The target is the bacterial ribonuclease VapC.

Target sequence: MYMLDTNICIYIIKKRPSTVLTRFQTISSENLYISVMTVAELQYGVDKSNAKRKNQEILDDFISRLQVLPWEETAVQYYSKIRNYLEAKGTFIGNMDMLIAAHCQSKNYILVTNNIREFERIPDLKVENWI

Starting minibinder: QPLTQYERNVVEIGADLIADIILENGANLSEEELERIAEAEAREHLAAVKSGEISPDEVRDQLFEEAGLDPEAEGWIAFEIDDLADLLADFQ

The predicted pose of the binder on its target:
């Protein structure tokens, strides 16, 4: 079970690089997830764009090919642990990245990201880089 | 010296982003010219970062300026610029 971060979603939508697109096309859609937090970031990008209708259609088509998960109370304890751990280490990742990591960890999924260096700082988070 | 697959992916990501920036600036280039220019610039960024001539943050700042974006701007292009800078940090 894979959860895709926002960057990976953008690569898939733009159909490059081929390494990412190939992995997405070969993994069954029931094994592909995104957090509603990722959907929020993508929707913000659509609403900022000049071609809102076209980009909305692209986003809707992308979302139809995988499963969107709500961010639920089960992720709360993972978020708190992640944030306190990183603060104690003096290392920070963005708030949205912490929410997505906590969501992924709460489901025991593999987070797909190109930012391995930041996410590897989170203990017990499974990560893969498709680039 | 040929690029690794990872390096080729980074160049491809950078070239696509640069092409989008050029098009949004109203350039009237053929698709072939646009791709050539964007790829050349992306390759120059990677080479300069690998040699230590410029930092990933300097590439980021240049691309924000080329896009006409405030350094605090949000949106997909700003997110893609930040993403490219993070990828380039792997080569310092």
């Amino acid at each position: 079970m894979y959860m895709l971060d926002t960057n990976i979603c953008i690569y898939i939508i733009k159909k490059r690089p081929s390494t990412v697109l190939t992995r997405f096309q070969t993994i069954s859609s029931e094994n592909l997830y995104i957090s509603v937090m990722t959907v929020a970031e993508l929707q913000y990008g659509v609403d900022k764009s000049n071609a809102k209708r076209k980009n909305q259609e692209i986003l809707d088509d992308f979302i139809s090919r995988l499963q969107v998960l709500p961010w639920e109370e089960t992720a709360v304890q993972y978020y708190s642990k992640i944030r306190n751990y990183l603060e104690a280490k003096g290392t920070f990742i963005g708030n949205m990245d912490m929410l997505i990591a906590a969501h992924c960890q709460s489901k025991n999924y593999i987070l797909v990201t190109n930012n391995i260096r930041e996410f590897e700082r989170i203990p017990d988070l499974k990560v893969e880089n498709w680039i | 010296q040929p690029l690794t697959q990872y390096e080729r992916n980074v160049v491809e990501i950078g070239a696509d982003l640069i092409a989008d920036i050029i098009l949004e600036n109203g350039a009237n280039l053929s698709e072939e010219e646009l791709e050539r220019i964007a790829e050349a610039e992306a390759r120059e960024h990677l080479a300069a970062v690998k040699s230590g001539e410029i930092s990933p943050d300097e590439v980021r700042d240049q691309l924000f300026e080329e896009a006409g974006l405030d350094p605090e701007a949000e949106g997909w292009i700003a997110f893609e610029i930040d993403d490219l800078a993070d990828l380039l940090a792997d080569f310092q």

All structures and binding outcomes described here come from computational prediction, not from measurement.

## Candidate 1: Y6R and F79W

Y6, in the binder's first helix, rests against target I131, while F79, in its fourth helix, contacts target T6, N7 and I10. Compared with the starting design, this pair of edits is predicted to enhance affinity.

R6 only grazes target N129. W79 keeps target T6 and reaches E41 and Y44, and binder W76 picks up target I10. The larger ring may cover this surface better, though neither edit is tested alone. The gain comes despite losing binder D16's salt bridge to target K14 and binder E74's hydrogen bond to target Y44. Both edits carry forward, and this design becomes the incumbent, the one to beat.

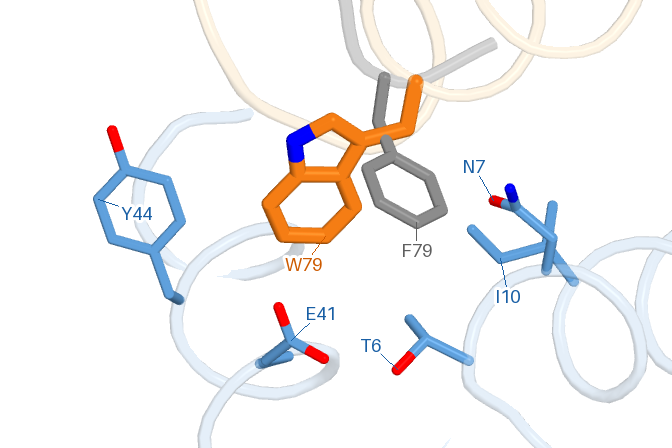
F79W with target T6, N7, I10, E41 and Y44; in close-ups the old side chain is gray, the new one orange and the target's residues blue. The close-ups each come from a single predicted structure, whose polar contacts are dashed; a bond that most other predictions lack is treated as absent in the text.

## Candidate 2: E80R and L87R

In the fourth helix, E80 touches target I10 and forms salt bridges with K14 and R16, while L87 lies against target N114 and I131. With these edits, predicted binding worsens.

R80 still touches I10, but trades the salt bridges for a positive charge beside K14. R87 retains only I131, and the binder's first helix loses contacts with target R16. Charge repulsion is a likely contributor, and the incumbent stays.

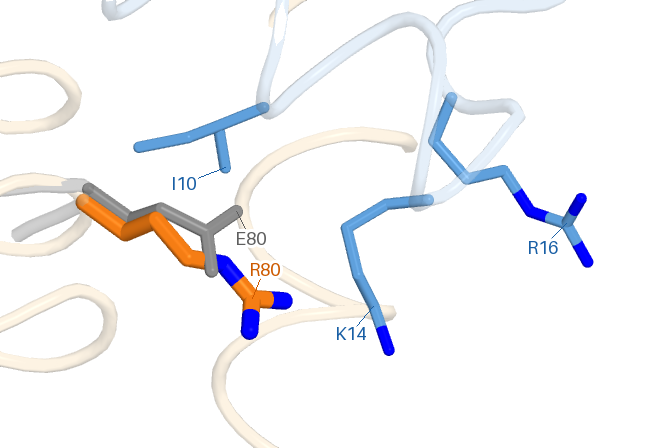
E80R with target I10, K14 and R16.

## Candidate 3: E12Y and D83N

E12, in the first helix, leans on target R16 and P17. D83, in the fourth, hydrogen-bonds to target N7, Y11 and N114. The computed verdict on this variant is strongly destabilizing for binding.

Y12 keeps only P17, and N83 touches N7 without those hydrogen bonds. Binder N9 also lets go of target P17 and T19. Both helices lose contacts, so the pair cannot tell us which edit is responsible. Neither is kept.

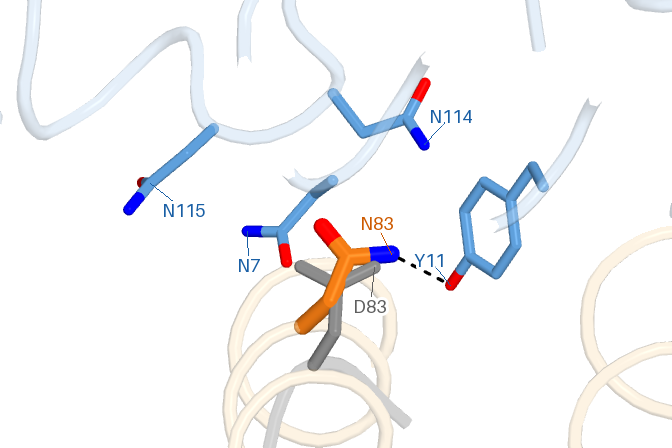
D83N with target N7, Y11, N114 and N115.

## Candidate 4: D16Q and D83L

D16, in the first helix, makes a salt bridge with target R16, and D83 holds the hydrogen bonds to target N7, Y11 and N114. Evaluated against the incumbent, the edits are predicted to be highly unfavorable.

The model cannot place this binder reliably, so there are no new contacts to read. Glutamine lacks the charge for a salt bridge, and leucine's side chain cannot hydrogen-bond; either loss could matter. The incumbent remains.

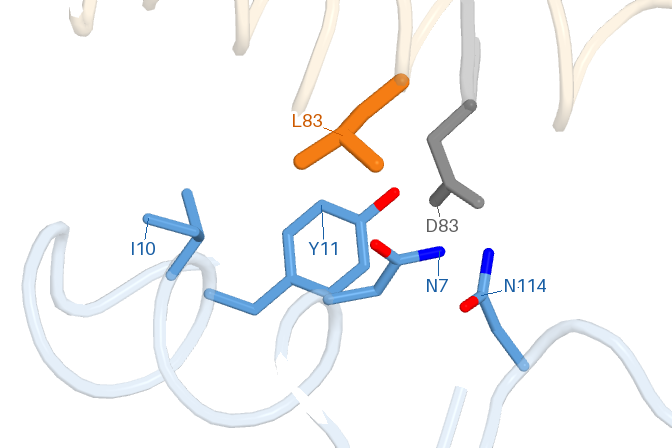
D83L with target N7, I10, Y11 and N114.

## Candidate 5: E24D and E80W

E24, in the first helix, just brushes target N50, whereas E80 contacts target I10 and pairs with K14 and R16. This candidate is predicted to reduce affinity sharply and is dropped.

No trustworthy binding arrangement emerges. Since E24 contributes so little contact, the likelier cause is putting a bulky, uncharged ring where an acid meets the target's positive charges.

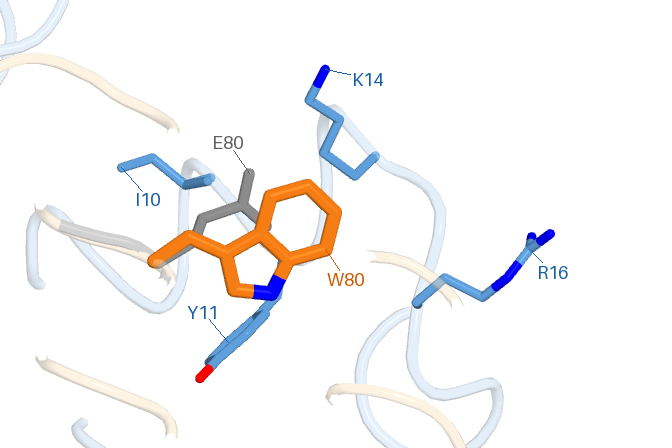
E80W with target I10, Y11, K14 and R16.

## Candidate 6: L17F and L87G

L17, in the first helix, has only marginal contact with target R16, while L87 covers target N114 and I131. Modelled binding becomes much worse, leaving the incumbent in place.

The docking is too uncertain to interpret. Glycine removes the side chain at 87 and tends to loosen helices, while phenylalanine may crowd position 17.

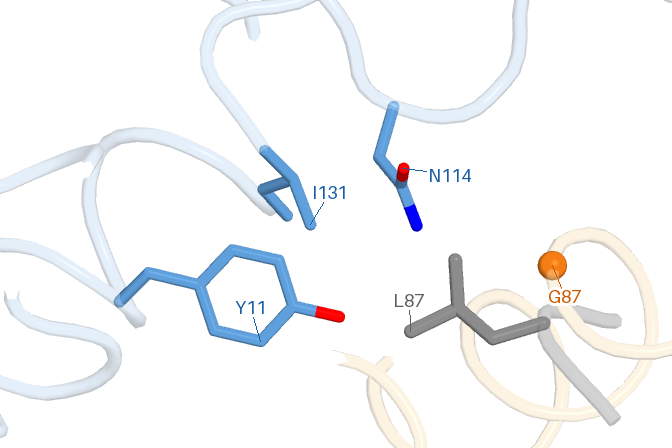
L87G with target Y11, N114 and I131.

## Candidate 7: I13A and D16E

In the binder's first helix, I13 nestles among target Y11, R16 and P17, and D16 pairs with target R16. The prediction classes this variant as severely destabilizing for binding, and it is discarded.

Again the binder finds no dependable position. Alanine gives up most of isoleucine's nonpolar surface, which may leave a gap. Glutamate preserves the charge, but its extra length may misplace it.

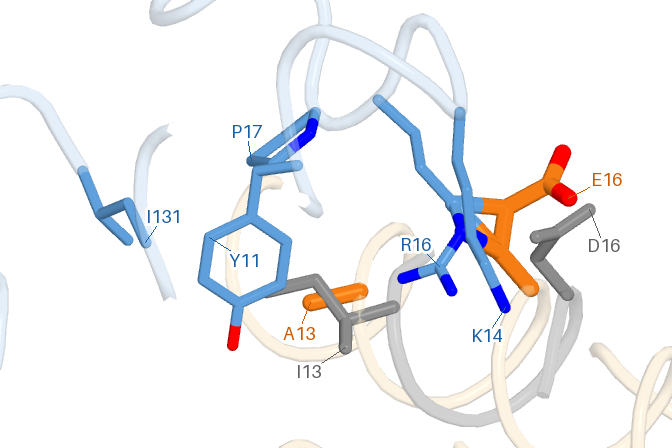
I13A and D16E with target Y11, K14, R16, P17 and I131.

## Candidate 8: E74D and W79F

E74, in a binder loop, touches target Y44, and W79 spans target T6, E41 and Y44. The computational call on these edits is unfavorable.

D74 still meets Y44. The restored F79 contacts T6, I10 and E41 but falls short of Y44. This fits the idea that tryptophan's reach helped in the first candidate, although the shorter acid at 74 may also cost something. The incumbent keeps E74 and W79.

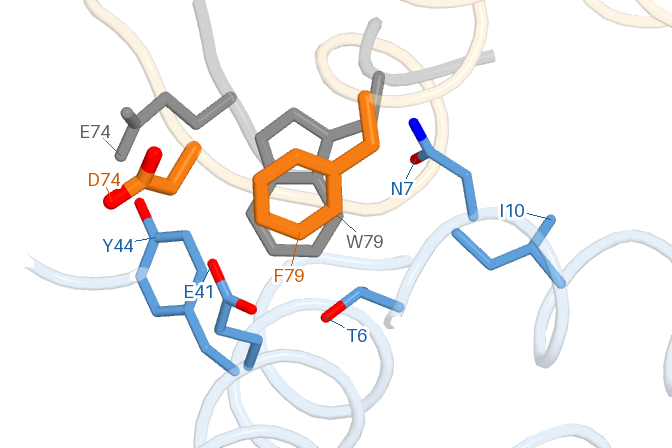
W79F and E74D with target T6, N7, I10, E41 and Y44.

## Candidate 9: Q5F and E80D

Q5, early in the first helix, lies against target T19. E80 combines contact with target I10 and salt bridges to K14 and R16. Relative to the incumbent, the pair is predicted to lower affinity greatly and is not adopted.

F5 makes no lasting target contact. D80 preserves the salt bridges but loses I10, and binder L87 slips off target N114. Charge alone may therefore be insufficient at 80, though the lost T19 contact is another possible cause.

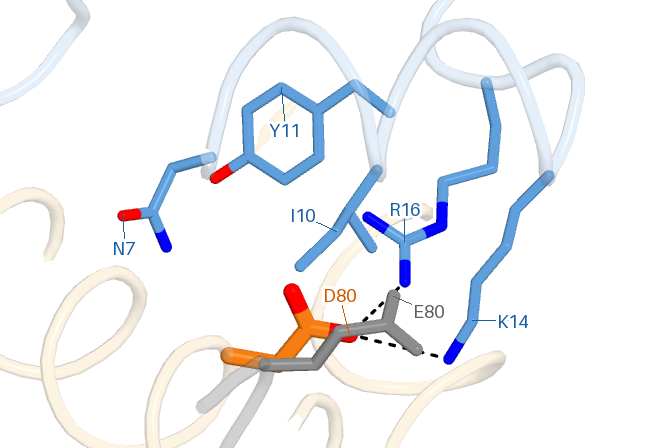
E80D with target N7, I10, Y11, K14 and R16.

## Candidate 10: N9F and E12N

N9, in the first helix, touches target P17 and hydrogen-bonds to T19, while E12 rests on target R16 and P17. Predicted binding deteriorates markedly, so the incumbent stands.

F9 reaches P17 and I131 but cannot make the hydrogen bond, and N12 has no consistent partner. Binder I13 also loses target R16 and P17, suggesting that the helix sits less snugly along this target loop.

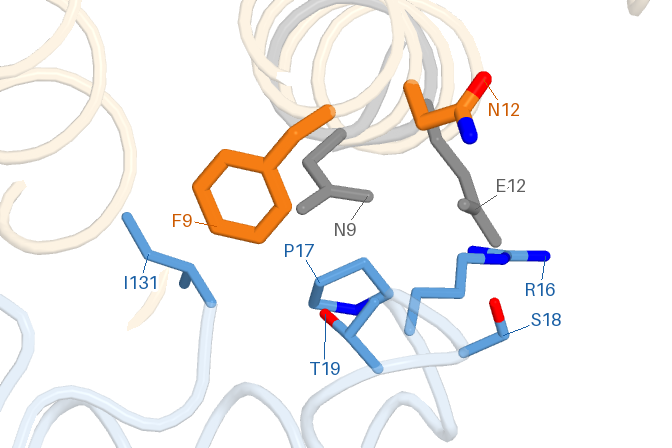
N9F and E12N with target R16, P17, S18, T19 and I131.

## Candidate 11: E12V and W76I

E12 contacts target R16 and P17. W76, in the fourth helix, lies among target I10, I13, L42, G45 and V46 and hydrogen-bonds to the L42 backbone. The modelled effect of this variant is to destabilize binding.

V12 maintains its predecessor's contacts, whereas I76 retains only I10 and G45. That points to the loss of tryptophan, whose broad ring and NH group suit a nonpolar patch with an available backbone carbonyl. Neither edit carries forward.

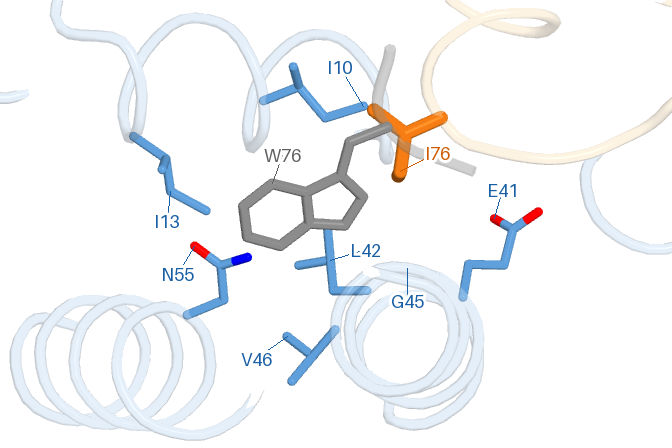
W76I with target I10, I13, E41, L42, G45, V46 and N55.

## Candidate 12: E12Q and D83T

E12 sits against target R16 and P17, and D83 bonds to target N7, Y11 and N114. On evaluation, the pair is predicted to be very unfavorable and is set aside.

Q12 loses R16. T83 hydrogen-bonds only to N7, though it touches Y11, and binder N9 loses its bond to target T19. Threonine's short, branched side chain probably cannot span the same polar partners, and removing the charge near R16 may add to the cost.

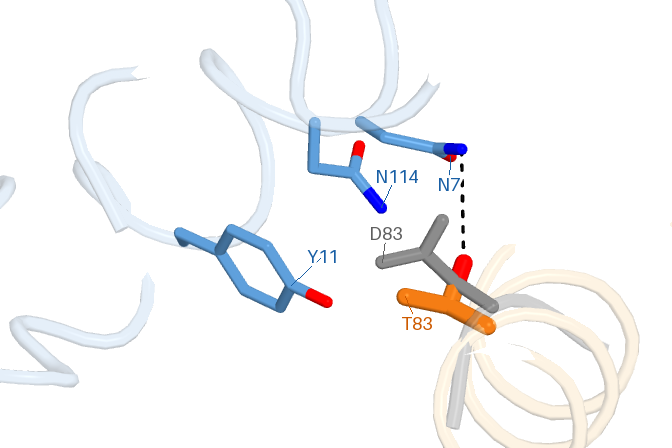
D83T with target N7, Y11 and N114.

## Candidate 13: E12K and E80I

Both binder glutamates meet target R16; E12 also touches P17, and E80 reaches I10 and K14. Compared with the incumbent, the candidate is expected to have reduced affinity and is not kept.

K12 keeps P17 and gains a hydrogen bond to target S18. I80 contacts target N7, I10 and Y11 but forms no salt bridges. The new contacts apparently do not make up for stripping negative charge from around K14 and R16.

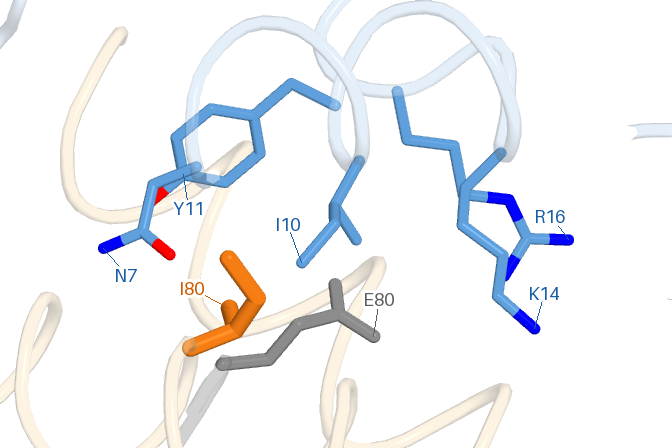
E80I with target N7, I10, Y11, K14 and R16.

## Candidate 14: N9L and E24L

N9 contacts target P17 and hydrogen-bonds to T19, while E24 skims target N50. Computed binding worsens considerably, and the incumbent is retained.

L9 touches P17 and T19 without the hydrogen bond, and L24 has no stable target contact. Binder E12 and I13 both lose target R16. As with N9F, a nonpolar replacement accompanies a looser first helix, hinting that the bond to T19 helps position it.

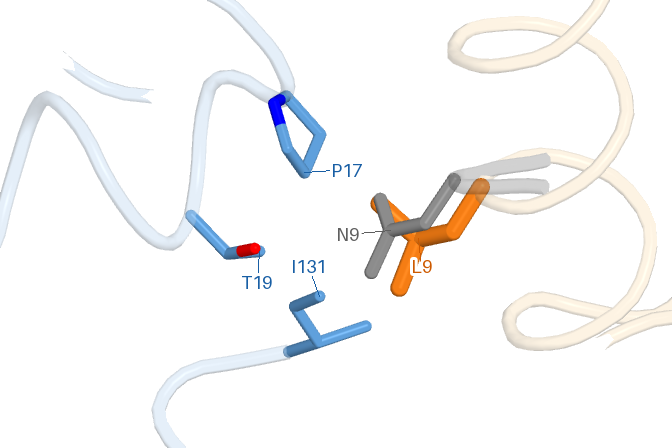
N9L with target P17, T19 and I131.

## Candidate 15: F64R and D83N

F64, in the third helix, has no persistent contact with the target. D83 hydrogen-bonds to target N7, Y11 and N114. The predicted verdict for this variant is stabilizing for binding.

R64 also stays off the target, and N83 keeps all of aspartate's hydrogen-bond partners. An amide of similar size can evidently serve here, which makes E12Y the likelier problem in candidate 3. The contacts do not explain the gain, and neither edit can be credited alone. Both enter the new incumbent.

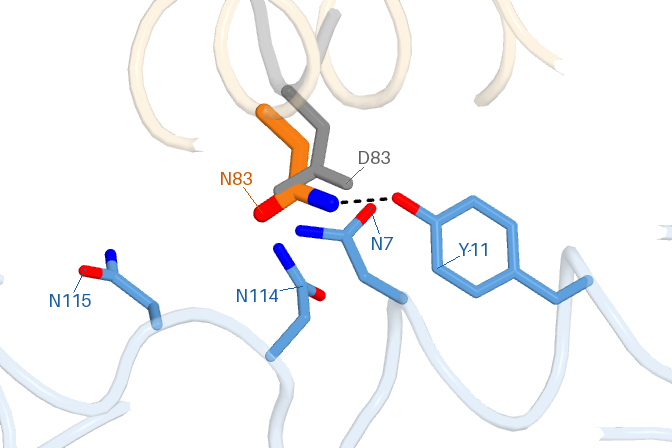
D83N with target N7, Y11, N114 and N115.

## Candidate 16: T4S and A27G

T4 and A27 lie in binder loops, and neither regularly touches the target. The computed call on these edits is neutral.

S4 and G27 likewise make no sustained contact, so small changes away from the interface plausibly matter little. The incumbent is unchanged.

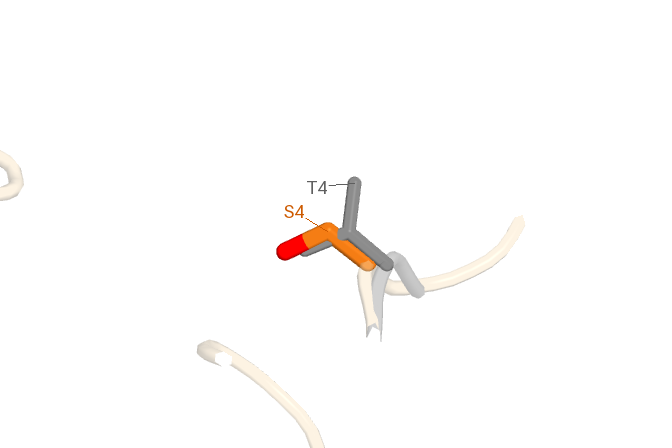
T4S, with no target residue close enough to be drawn.

## Candidate 17: D16Q and E74R

D16 forms a salt bridge with target R16, and E74 rests against target Y44. Against the incumbent, these edits are predicted to weaken affinity substantially and are rejected.

Q16 touches target K14 and R16 without a salt bridge, and R74 still meets Y44. Binder E12 and E80 also lose their interactions with R16. Both candidates containing D16Q fare badly, suggesting that this acid helps hold R16 in place, although the edit is never isolated.

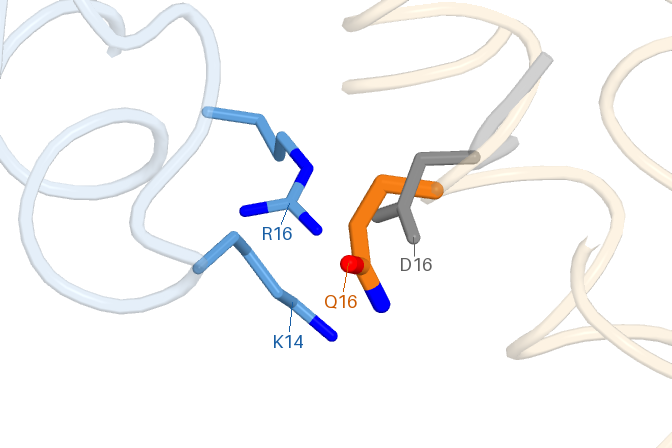
D16Q with target K14 and R16.

## The final design

Candidate 15 is the best overall, carrying Y6R, F64R, F79W and D83N. Its interface is modelled with confidence, and it is predicted to bind far better than the starting design.

Final sequence: QPLTQRERNVVEIGADLIADIILENGANLSEEELERIAEAEAREHLAAVKSGEISPDEVRDQLREEAGLDPEAEGWIAWEIDNLADLLADFQ

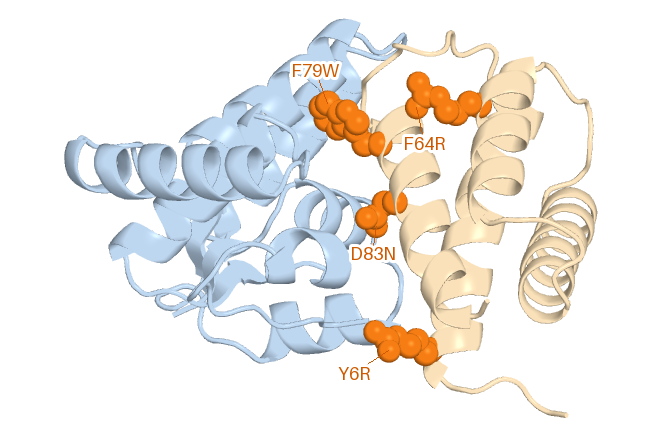
The whole final complex, with the target pale blue, the binder pale orange and the side chains that differ from the start as orange spheres.

## What the target wants

The predictions favor an interface carried by the binder's first and fourth helices, though paired edits leave individual contributions uncertain. Acids suit the target's basic patch: binder E12, D16 and E80 gather around target R16, and binder D20 pairs with target K14. Binder I13 supplies nonpolar bulk against target Y11, R16 and P17, while binder N9 hydrogen-bonds to target T19.

Along the fourth helix, the models favor tryptophan at 76 for the patch around target L42 and V46, and at 79 to reach target Y44. Position 83 suits a compact polar group, asparagine or aspartate, that can bond to target N7, Y11 and N114. Leucine at 87 covers target N114 and I131.

The predictions argue against removing or reversing the negative charges near target K14 and R16, shrinking binder residues 13, 76, 79, 80 or 87, and replacing the hydrogen-bonding side chains at 9 and 83 with nonpolar ones.